Scientist: The site on this CheY-like receiver domain from Devosia crocina mixes greasy side chains with charged ones, across helices and a strand. How does a small binder cover the nonpolar parts while accommodating the charges?

The target is: MSGLGGRRVLIVEDEYMLAMDLVEHVSRLGAEVFGPVASLNEAEQLVRSGIDCAVLDINVRGEMSFGLADNLARHGVPFVFATGYECAMIPERFSGVKCCTKPCLPQDVAAMLASLFH

The starting minibinder, of 66 residues, is: SEIIRWRKEGDRFIMVVTRDGEEKEQEIPSDNDNGIKDYIQELAEDAPDLSPNEITEEVVERVFRQ

The predicted pose of the binder on its target:
Amino acid sequence: MSGLGGRRVLIVEDEYMLAMDLVEHVSRLGAEVFGPVASLNEAEQLVRSGIDCAVLDINVRGEMSFGLADNLARHGVPFVFATGYECAMIPERFSGVKCCTKPCLPQDVAAMLASLFH
Amino acid sequence: SEIIRWRKEGDRFIMVVTRDGEEKEQEIPSDNDNGIKDYIQELAEDAPDLSPNEITEEVVERVFRQ
């Protein structure tokens, strides 16, 4: 399998058309995709149910996703940021996390996700 | 709560929608590069008053209405 084949991938994004492009690309790589989810509470529930990796926007409907990112790290779930926010504004505790500043090509985000498993 | 998940099976995408613990599945053709995107764009054209935030709710509603 490719790096994403059989993986459960969470997409947390409130920009729907970008999210759907990503859903399509990641699904074609053989992943099971959860989302798009535009609620941090729903995203946290999905993390508890068994997610292998995630793509996070930093600002989701005006709420920062850093608490969710902390939860992912706590559960050992790798993730990447894909955001219209400046990647330089990410707290230092996430300095090793790959980040893409929008506009992001969906294939580039999918490649970042796949790289988490090599 | 309303959740959508997606997987590819052969030449199809399987969209699984959950509303309040009930699940339903719908097949979407995947024989071109934009099968899921085309499905969503047709839905948006069919319901032009929807904001981007409402598209997930509309997908779930349409699946459960069937």
């Amino acid at each position: 399998m490719s790096g994403l084949g059989g993986r459960r991938v969470l997409i947390v994004e409130d920009e729907y058309m970008l999210a759907m492009d990503l859903v399509e690309h990641v699904s074609r790589l053989g992943a099971e995709v959860f989302g798009p989810v535009a609620s941090l509470n729903e995203a946290e529930q999905l993390v508890r149910s068994g997610i292998d990796c995630a793509v996070l926007d930093i600002n989701v409907r005006g709420e920062m996703s850093f608490g969710l990112a902390d939860n992912l790290a706590r559960h050992g779930v790798p993730f990447v940021f894909a955001t219209g926010y400046e990647c330089a504004m990410i707290p230092e505790r996430f300095s090793g996390v790959k980040c893409c500043t929008k506009p992001c090509l969906p294939q580039d985000v999918a490649a970042m996700l796949a790289s988490l498993f090599h | 709560s309303e959740i959508i998940r997606w997987r590819k099976e052969g030449d199809r995408f399987i969209m699984v929608v959950t509303r309040d613990g009930e699940e339903k599945e719908q097949e979407i053709p995947s024989d071109n590069d934009n099968g899921i995107k085309d499905y969503i764009q047709e839905l948006a054209e069919d319901a032009p008053d929807l904001s981007p935030n409402e598209i997930t709710e509309e997908v779930v509603e349409r699946v459960f209405r069937q």

Colleague: We can examine that through substitutions in the binder, judging each variant against the best design so far. All structures and outcomes here are computed predictions, with nothing measured in an assay.

Scientist: The binder's Ile40 rests against the target's Tyr16, Met17 and Met20. With I40R, does the binder become less sticky?

Colleague: Yes, it is predicted to be far less sticky. Arg40 reaches the same residues, but probably pays for bringing a charge into a nonpolar patch. A binder loop also loses backbone hydrogen bonds to target Arg28 and Glu24, despite a new salt bridge from its Asp33 to that arginine. Ile40 stays.

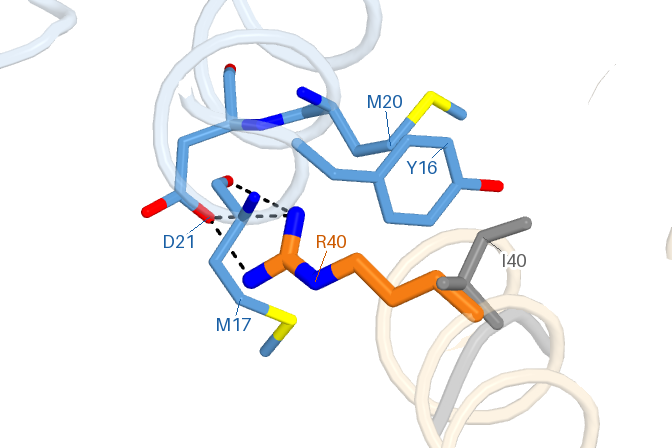
I40R beside target Tyr16, Met17 and Met20, with the old side chain gray, the new one orange and target residues blue. In every panel, a dashed line is a polar contact in that particular model; the text follows the consensus of the predictions, so the two can differ.

Scientist: Binder Lys37 touches target Met17, forms a salt bridge with Asp21 and makes a backbone hydrogen bond to Glu24. Does K37Y strengthen, weaken or preserve binding?

Colleague: It weakens it, by this estimate. Tyr37 keeps only the Met17 contact. A neutral ring cannot replace the charge pairing with Asp21, which likely explains the loss.

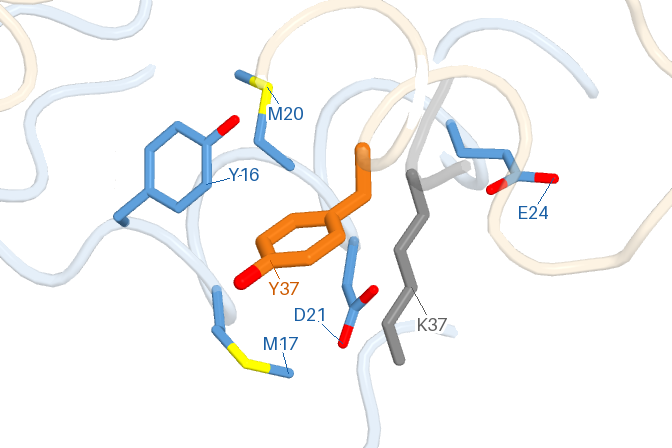
K37Y with target Met17, Asp21 and Glu24.

Scientist: Binder Trp6 lies against target Met20, Val23 and Val33, and hydrogen bonds to the backbone of Val33 and Gly35. Binder Asn32 makes a backbone hydrogen bond to target Arg28. Does W6L/N32P make a better binder?

Colleague: No, a far worse one in the prediction, with no reliable placement on the target. Leucine may underfill the tryptophan's space, or proline may distort the loop, but their effects cannot be separated.

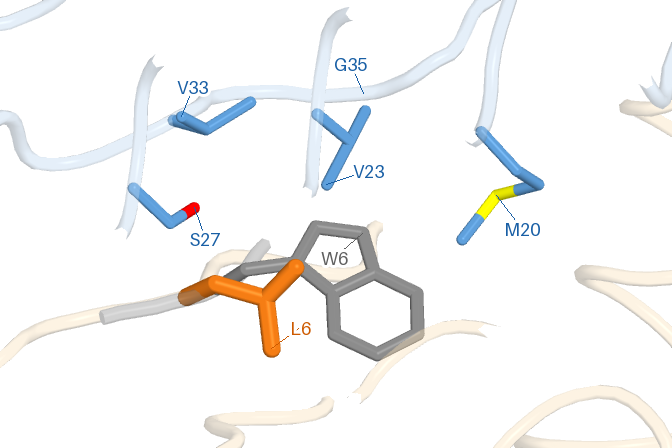
W6L with target Met20, Val23, Val33 and Gly35.

Scientist: Binder Ile3 touches target Leu46, and Lys37 still pairs with target Asp21. Is binding enhanced by I3Y/K37R?

Colleague: Yes, predicted binding is enhanced, and both substitutions carry forward. Tyr3 reaches target Phe34 as well as Leu46. Arg37 keeps the salt bridge, lies along target Tyr16, Met17 and Met20, and makes a backbone hydrogen bond with Tyr16 instead of Glu24. Both larger side chains plausibly cover more surface, so neither gets sole credit.

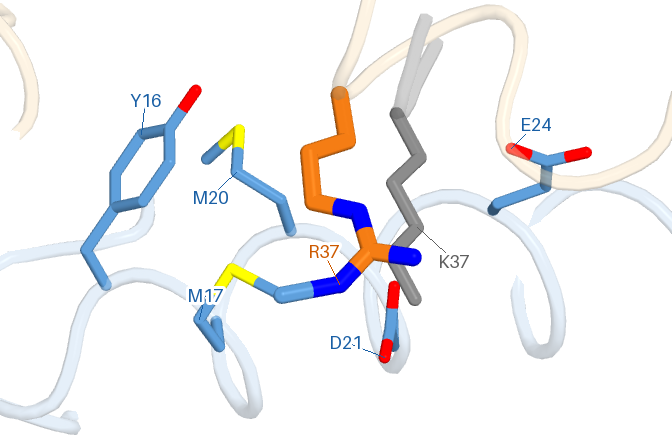
K37R with target Tyr16, Met17, Met20 and Asp21.

Scientist: Binder Ser30 has a backbone hydrogen bond to target Arg28. Binder Ile36 touches target Val23 and Glu24, with a backbone hydrogen bond to the latter. If we swap in S30E/I36Y, does the binder hold on any differently?

Colleague: Yes, its modelled hold loosens. Neither new residue keeps a consistent contact with the target. Tyrosine may be too bulky here, though the glutamate could also unsettle the loop.

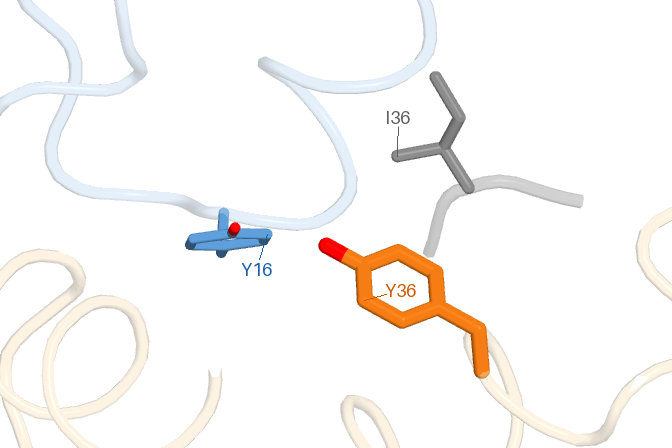
I36Y with target Tyr16, the old binder laid onto the new pose.

Scientist: Pro52, in the binder's second helix, touches target Asp14. Does P52M improve complementarity at the interface?

Colleague: Yes, predicted binding improves, making this the best design so far. Met52 spreads over target Asp14, Tyr16, Ala19, Met20 and Pro36, and adds a backbone hydrogen bond to Asp14. Binder Ser51 gains a hydrogen bond to target Arg61. Methionine's flexible chain seems to fill a largely nonpolar hollow, and unlike proline it has a backbone NH to offer.

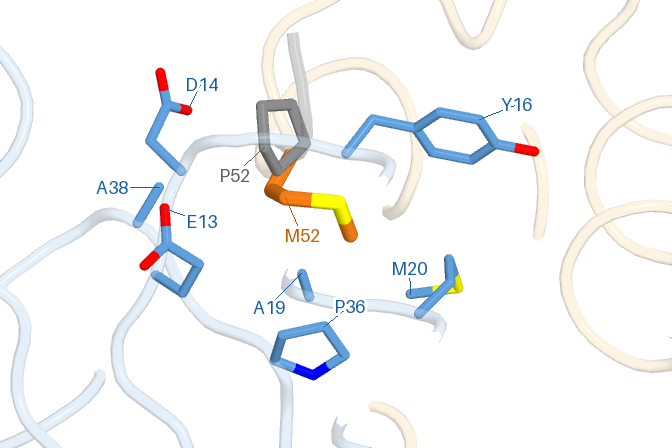
P52M with target Asp14, Tyr16, Ala19, Met20 and Pro36.

Scientist: Binder Ile4 pairs backbone to backbone with target Gly35, while binder Asn53 touches target Ala38 and hydrogen bonds to its backbone. With I4F/N53D, is the binder less sticky?

Colleague: No, it is predicted to be about equally sticky, and neither substitution is kept. Phe4 retains the backbone pairing, which needs no particular side chain. Asp53 gives up Ala38 for a salt bridge with target Arg61, possibly an even trade.

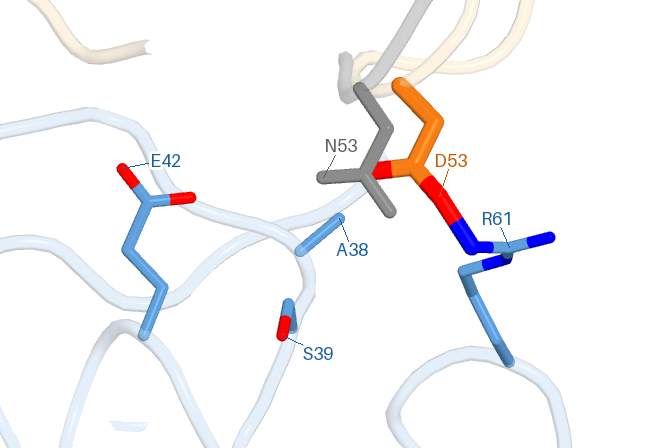
N53D with target Ala38 and Arg61.

Scientist: Binder Ser51 hydrogen bonds to that same Arg61. What is your estimate for S51E: stronger, weaker or preserved binding?

Colleague: Weaker, by this estimate. Glu51 does form a salt bridge with Arg61, but binder Arg37 loses its hydrogen bond to target Tyr16 and its contact with Met20, and binder Ala47 leaves Tyr16. An exposed charge pair may be worth too little to offset that rearrangement.

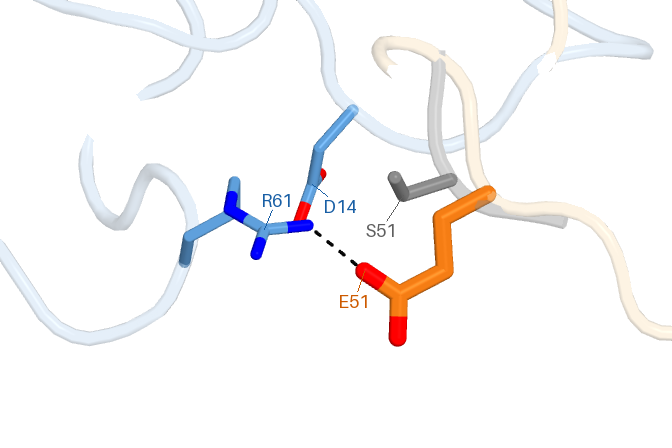
S51E with target Asp14 and Arg61.

Scientist: Binder Ser1 has no lasting target contact, and binder Lys8 lies against target Arg28, positive beside positive. Does S1G/K8L make a better binder?

Colleague: No, a worse one, as computed. Leu8 removes the like charge and touches target Ser27 and Arg28, while binder Ser30 loses its hydrogen bond to Arg28. That loss may matter, but Gly1, though still without a contact, cannot be ruled out.

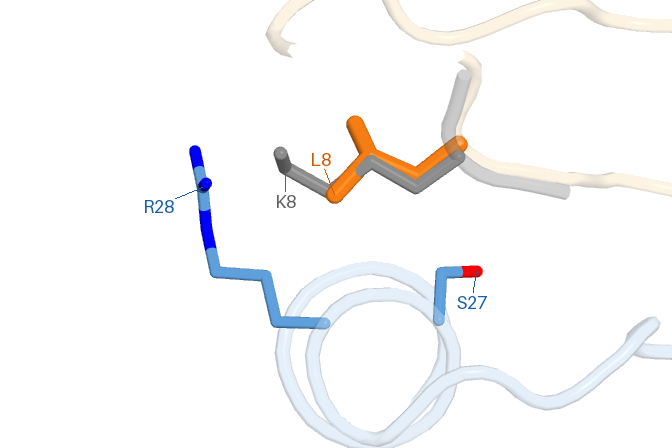
K8L with target Ser27 and Arg28.

Scientist: Binder Trp6 now sits against target Val23 and Val33, still bonding to the backbone of Val33 and Gly35. Is binding enhanced by W6T?

Colleague: No, predicted binding is diminished. Thr6 preserves the strand pairing with Val33 but loses the packing and the Gly35 bond. This suggests that the large indole ring contributes something backbone pairing cannot supply.

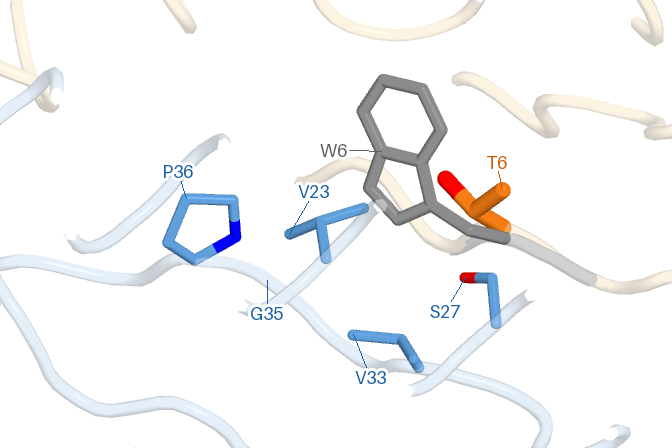
W6T with target Val23, Val33 and Gly35.

Scientist: Binder Met52 reaches from target Asp14 to Ala19 and Met20, while binder Ser1 remains without a partner. With S1G/M52P, does the binder hold on differently?

Colleague: Yes, it is expected to hold less well. Pro52 touches target Asp14, Tyr16, Pro36 and Ala38, but misses Ala19, Met20 and the backbone hydrogen bond. That fits the earlier gain from methionine, although Gly1 again comes with it.

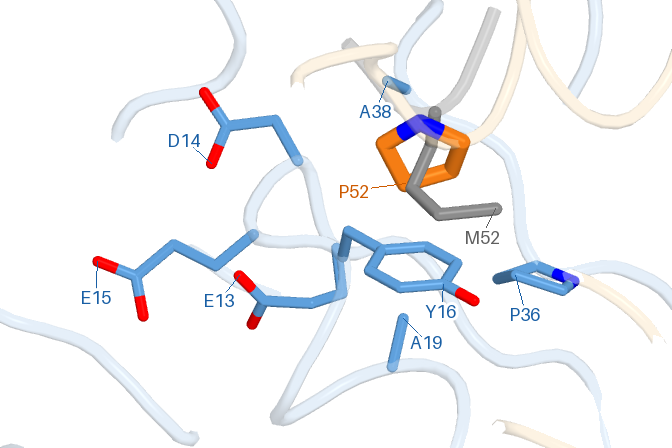
M52P with target Asp14, Tyr16, Ala19, Pro36 and Ala38.

Scientist: Binder Ser30 makes its backbone hydrogen bond to target Arg28. Does S30A improve complementarity?

Colleague: No, computed binding is essentially unchanged. Ala30 makes the same bond, so the hydroxyl appears dispensable. Serine stays in the design.

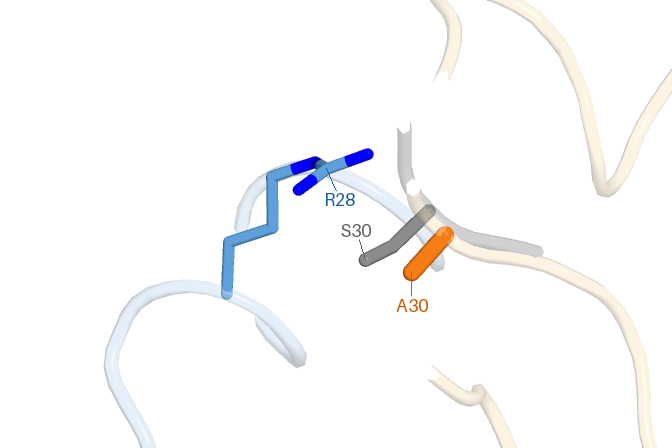
S30A with target Arg28.

Scientist: Binder Lys8 is still beside target Arg28, and binder Asn53 bonds to target Ala38. With K8Q/N53V, does the binder become less sticky?

Colleague: Yes, less sticky in the prediction. Gln8 stays against Arg28, while Val53, whose side chain cannot hydrogen bond, leaves Ala38 for target Arg61. Binder Arg37 and Ala47 also lose interactions with target Tyr16. Either substitution could be responsible, but once more a variant that removes the like charge brings no gain.

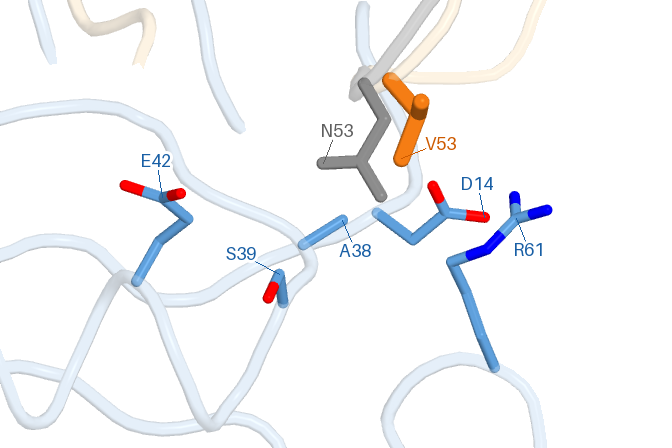
N53V with target Ala38 and Arg61.

Scientist: Binder Thr56 only grazes target Pro36. Would you expect T56H to strengthen, weaken or preserve binding?

Colleague: To weaken it, by this estimate. His56 finds no stable partner, and the binder loses the hydrogen bonds from Ser51 to target Arg61 and from Met52 to target Asp14. The larger ring may shift how this helix sits.

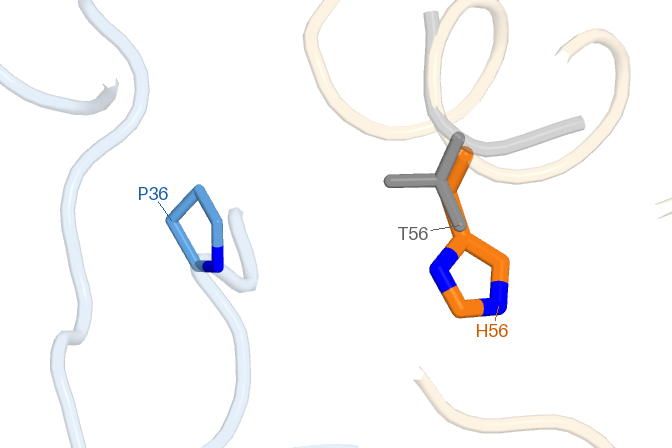
T56H with target Pro36.

Scientist: Binder Met52 touches the target's acidic Asp14 as well as Tyr16, Ala19, Met20 and Pro36. Does M52K make a better binder?

Colleague: No, the prediction is for a worse one. Lys52 touches only Tyr16 and forms no salt bridge with Asp14. Lysine is also long and flexible, so methionine's nonpolar character is probably what suits this hollow.

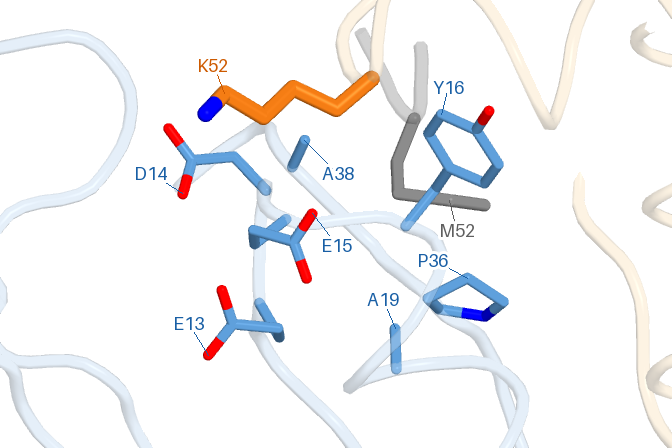
M52K with target Asp14, Tyr16, Ala19 and Pro36.

Scientist: Binder Ile36 leans on target Glu24, and binder Met52 occupies that hollow. Is binding enhanced by I36L/M52P?

Colleague: No, modelled binding is diminished. Leu36 keeps the Glu24 contact and adds a backbone hydrogen bond, but Pro52 touches only target Asp14 and Ala38. Given the other variants at position 52, losing methionine is the likelier cause, though leucine's own effect is unknown.

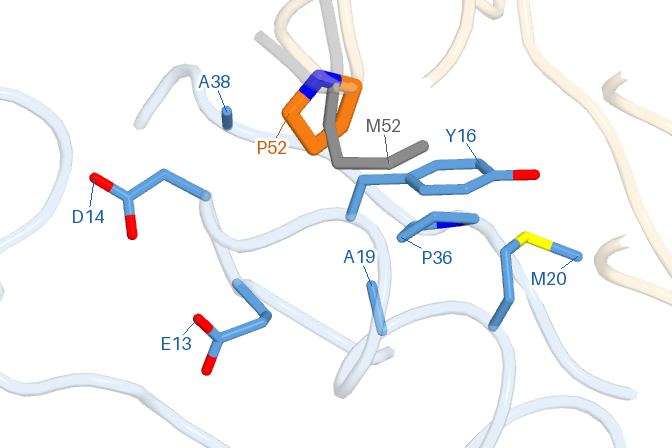
M52P with target Asp14, Tyr16, Met20 and Ala38.

Scientist: Ala47, in a binder loop, sits against target Tyr16. If we swap in A47K, does the hold change?

Colleague: Yes, the predicted hold is far weaker. Lys47 makes no consistent contact, binder Met52 loses target Ala19 and its bond to Asp14, and binder Ser51 loses its bond to target Arg61. A long, charged side chain probably fits poorly here and displaces its neighbours.

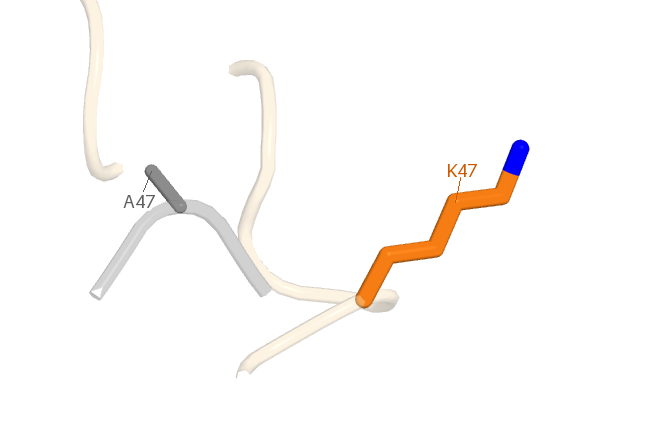
A47K, with the old binder laid onto the new pose and no target residue near enough to draw.

Scientist: Binder Pro48 also rests on target Tyr16. Does P48I improve complementarity?

Colleague: No, predicted binding is about the same, so proline stays. Ile48 only brushes target Tyr16 and Met17, suggesting that close packing at this position contributes little.

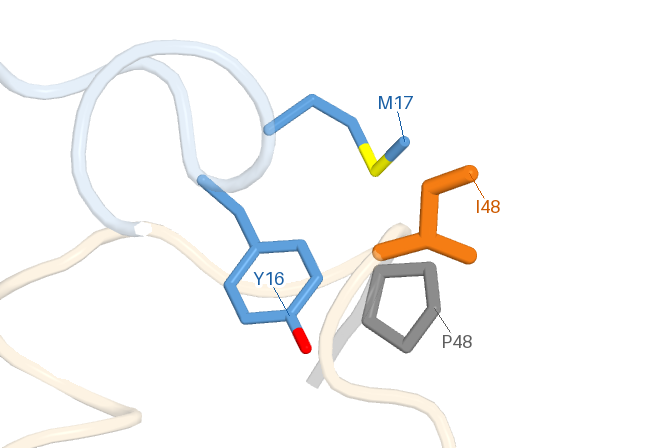
P48I with target Tyr16 and Met17.

Scientist: Which design comes out best overall?

Colleague: The one carrying I3Y/K37R/P52M. It is predicted to bind far better than the start, with a confidently modelled interface.

Its sequence is: SEYIRWRKEGDRFIMVVTRDGEEKEQEIPSDNDNGIRDYIQELAEDAPDLSMNEITEEVVERVFRQ

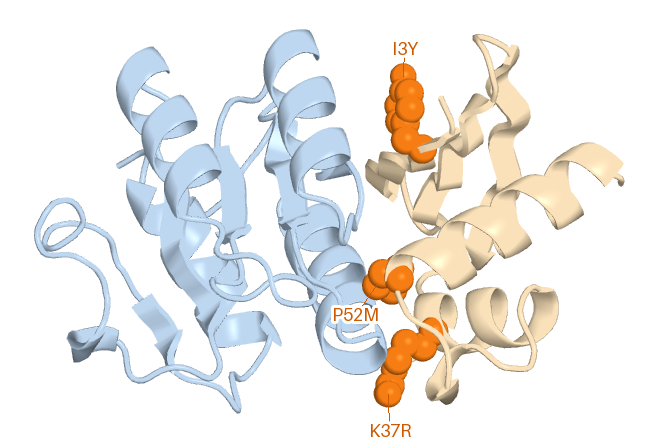
The final complex, with the target pale blue, the binder pale orange and the I3Y/K37R/P52M side chains as orange spheres.

Scientist: So what does this target want from a binder?

Colleague: The predictions favor nonpolar cover around the target's Tyr16 and Met20. On the binder, that means flexible methionine at 52, hydrophobic isoleucine at 40 and small alanine at 47. They also favor a binder strand paired with target Val33 and Gly35, with bulky Trp6 packed alongside, and a positive residue at binder position 37 facing target Asp21. Arginine there and tyrosine at 3 are supported only as a pair.

Binder positions 30 and 48 tolerate the single substitutions tried, as do 4 and 53 in I4F/N53D. The predictions argue against positive charge at 40, 47 or 52, proline at 52, tyrosine at 37, a smaller residue at 6 and histidine at 56. They also advise caution with charge fixes at the rim: variants that add a salt bridge at 51 or remove the like charge at 8 give up other contacts and fare worse.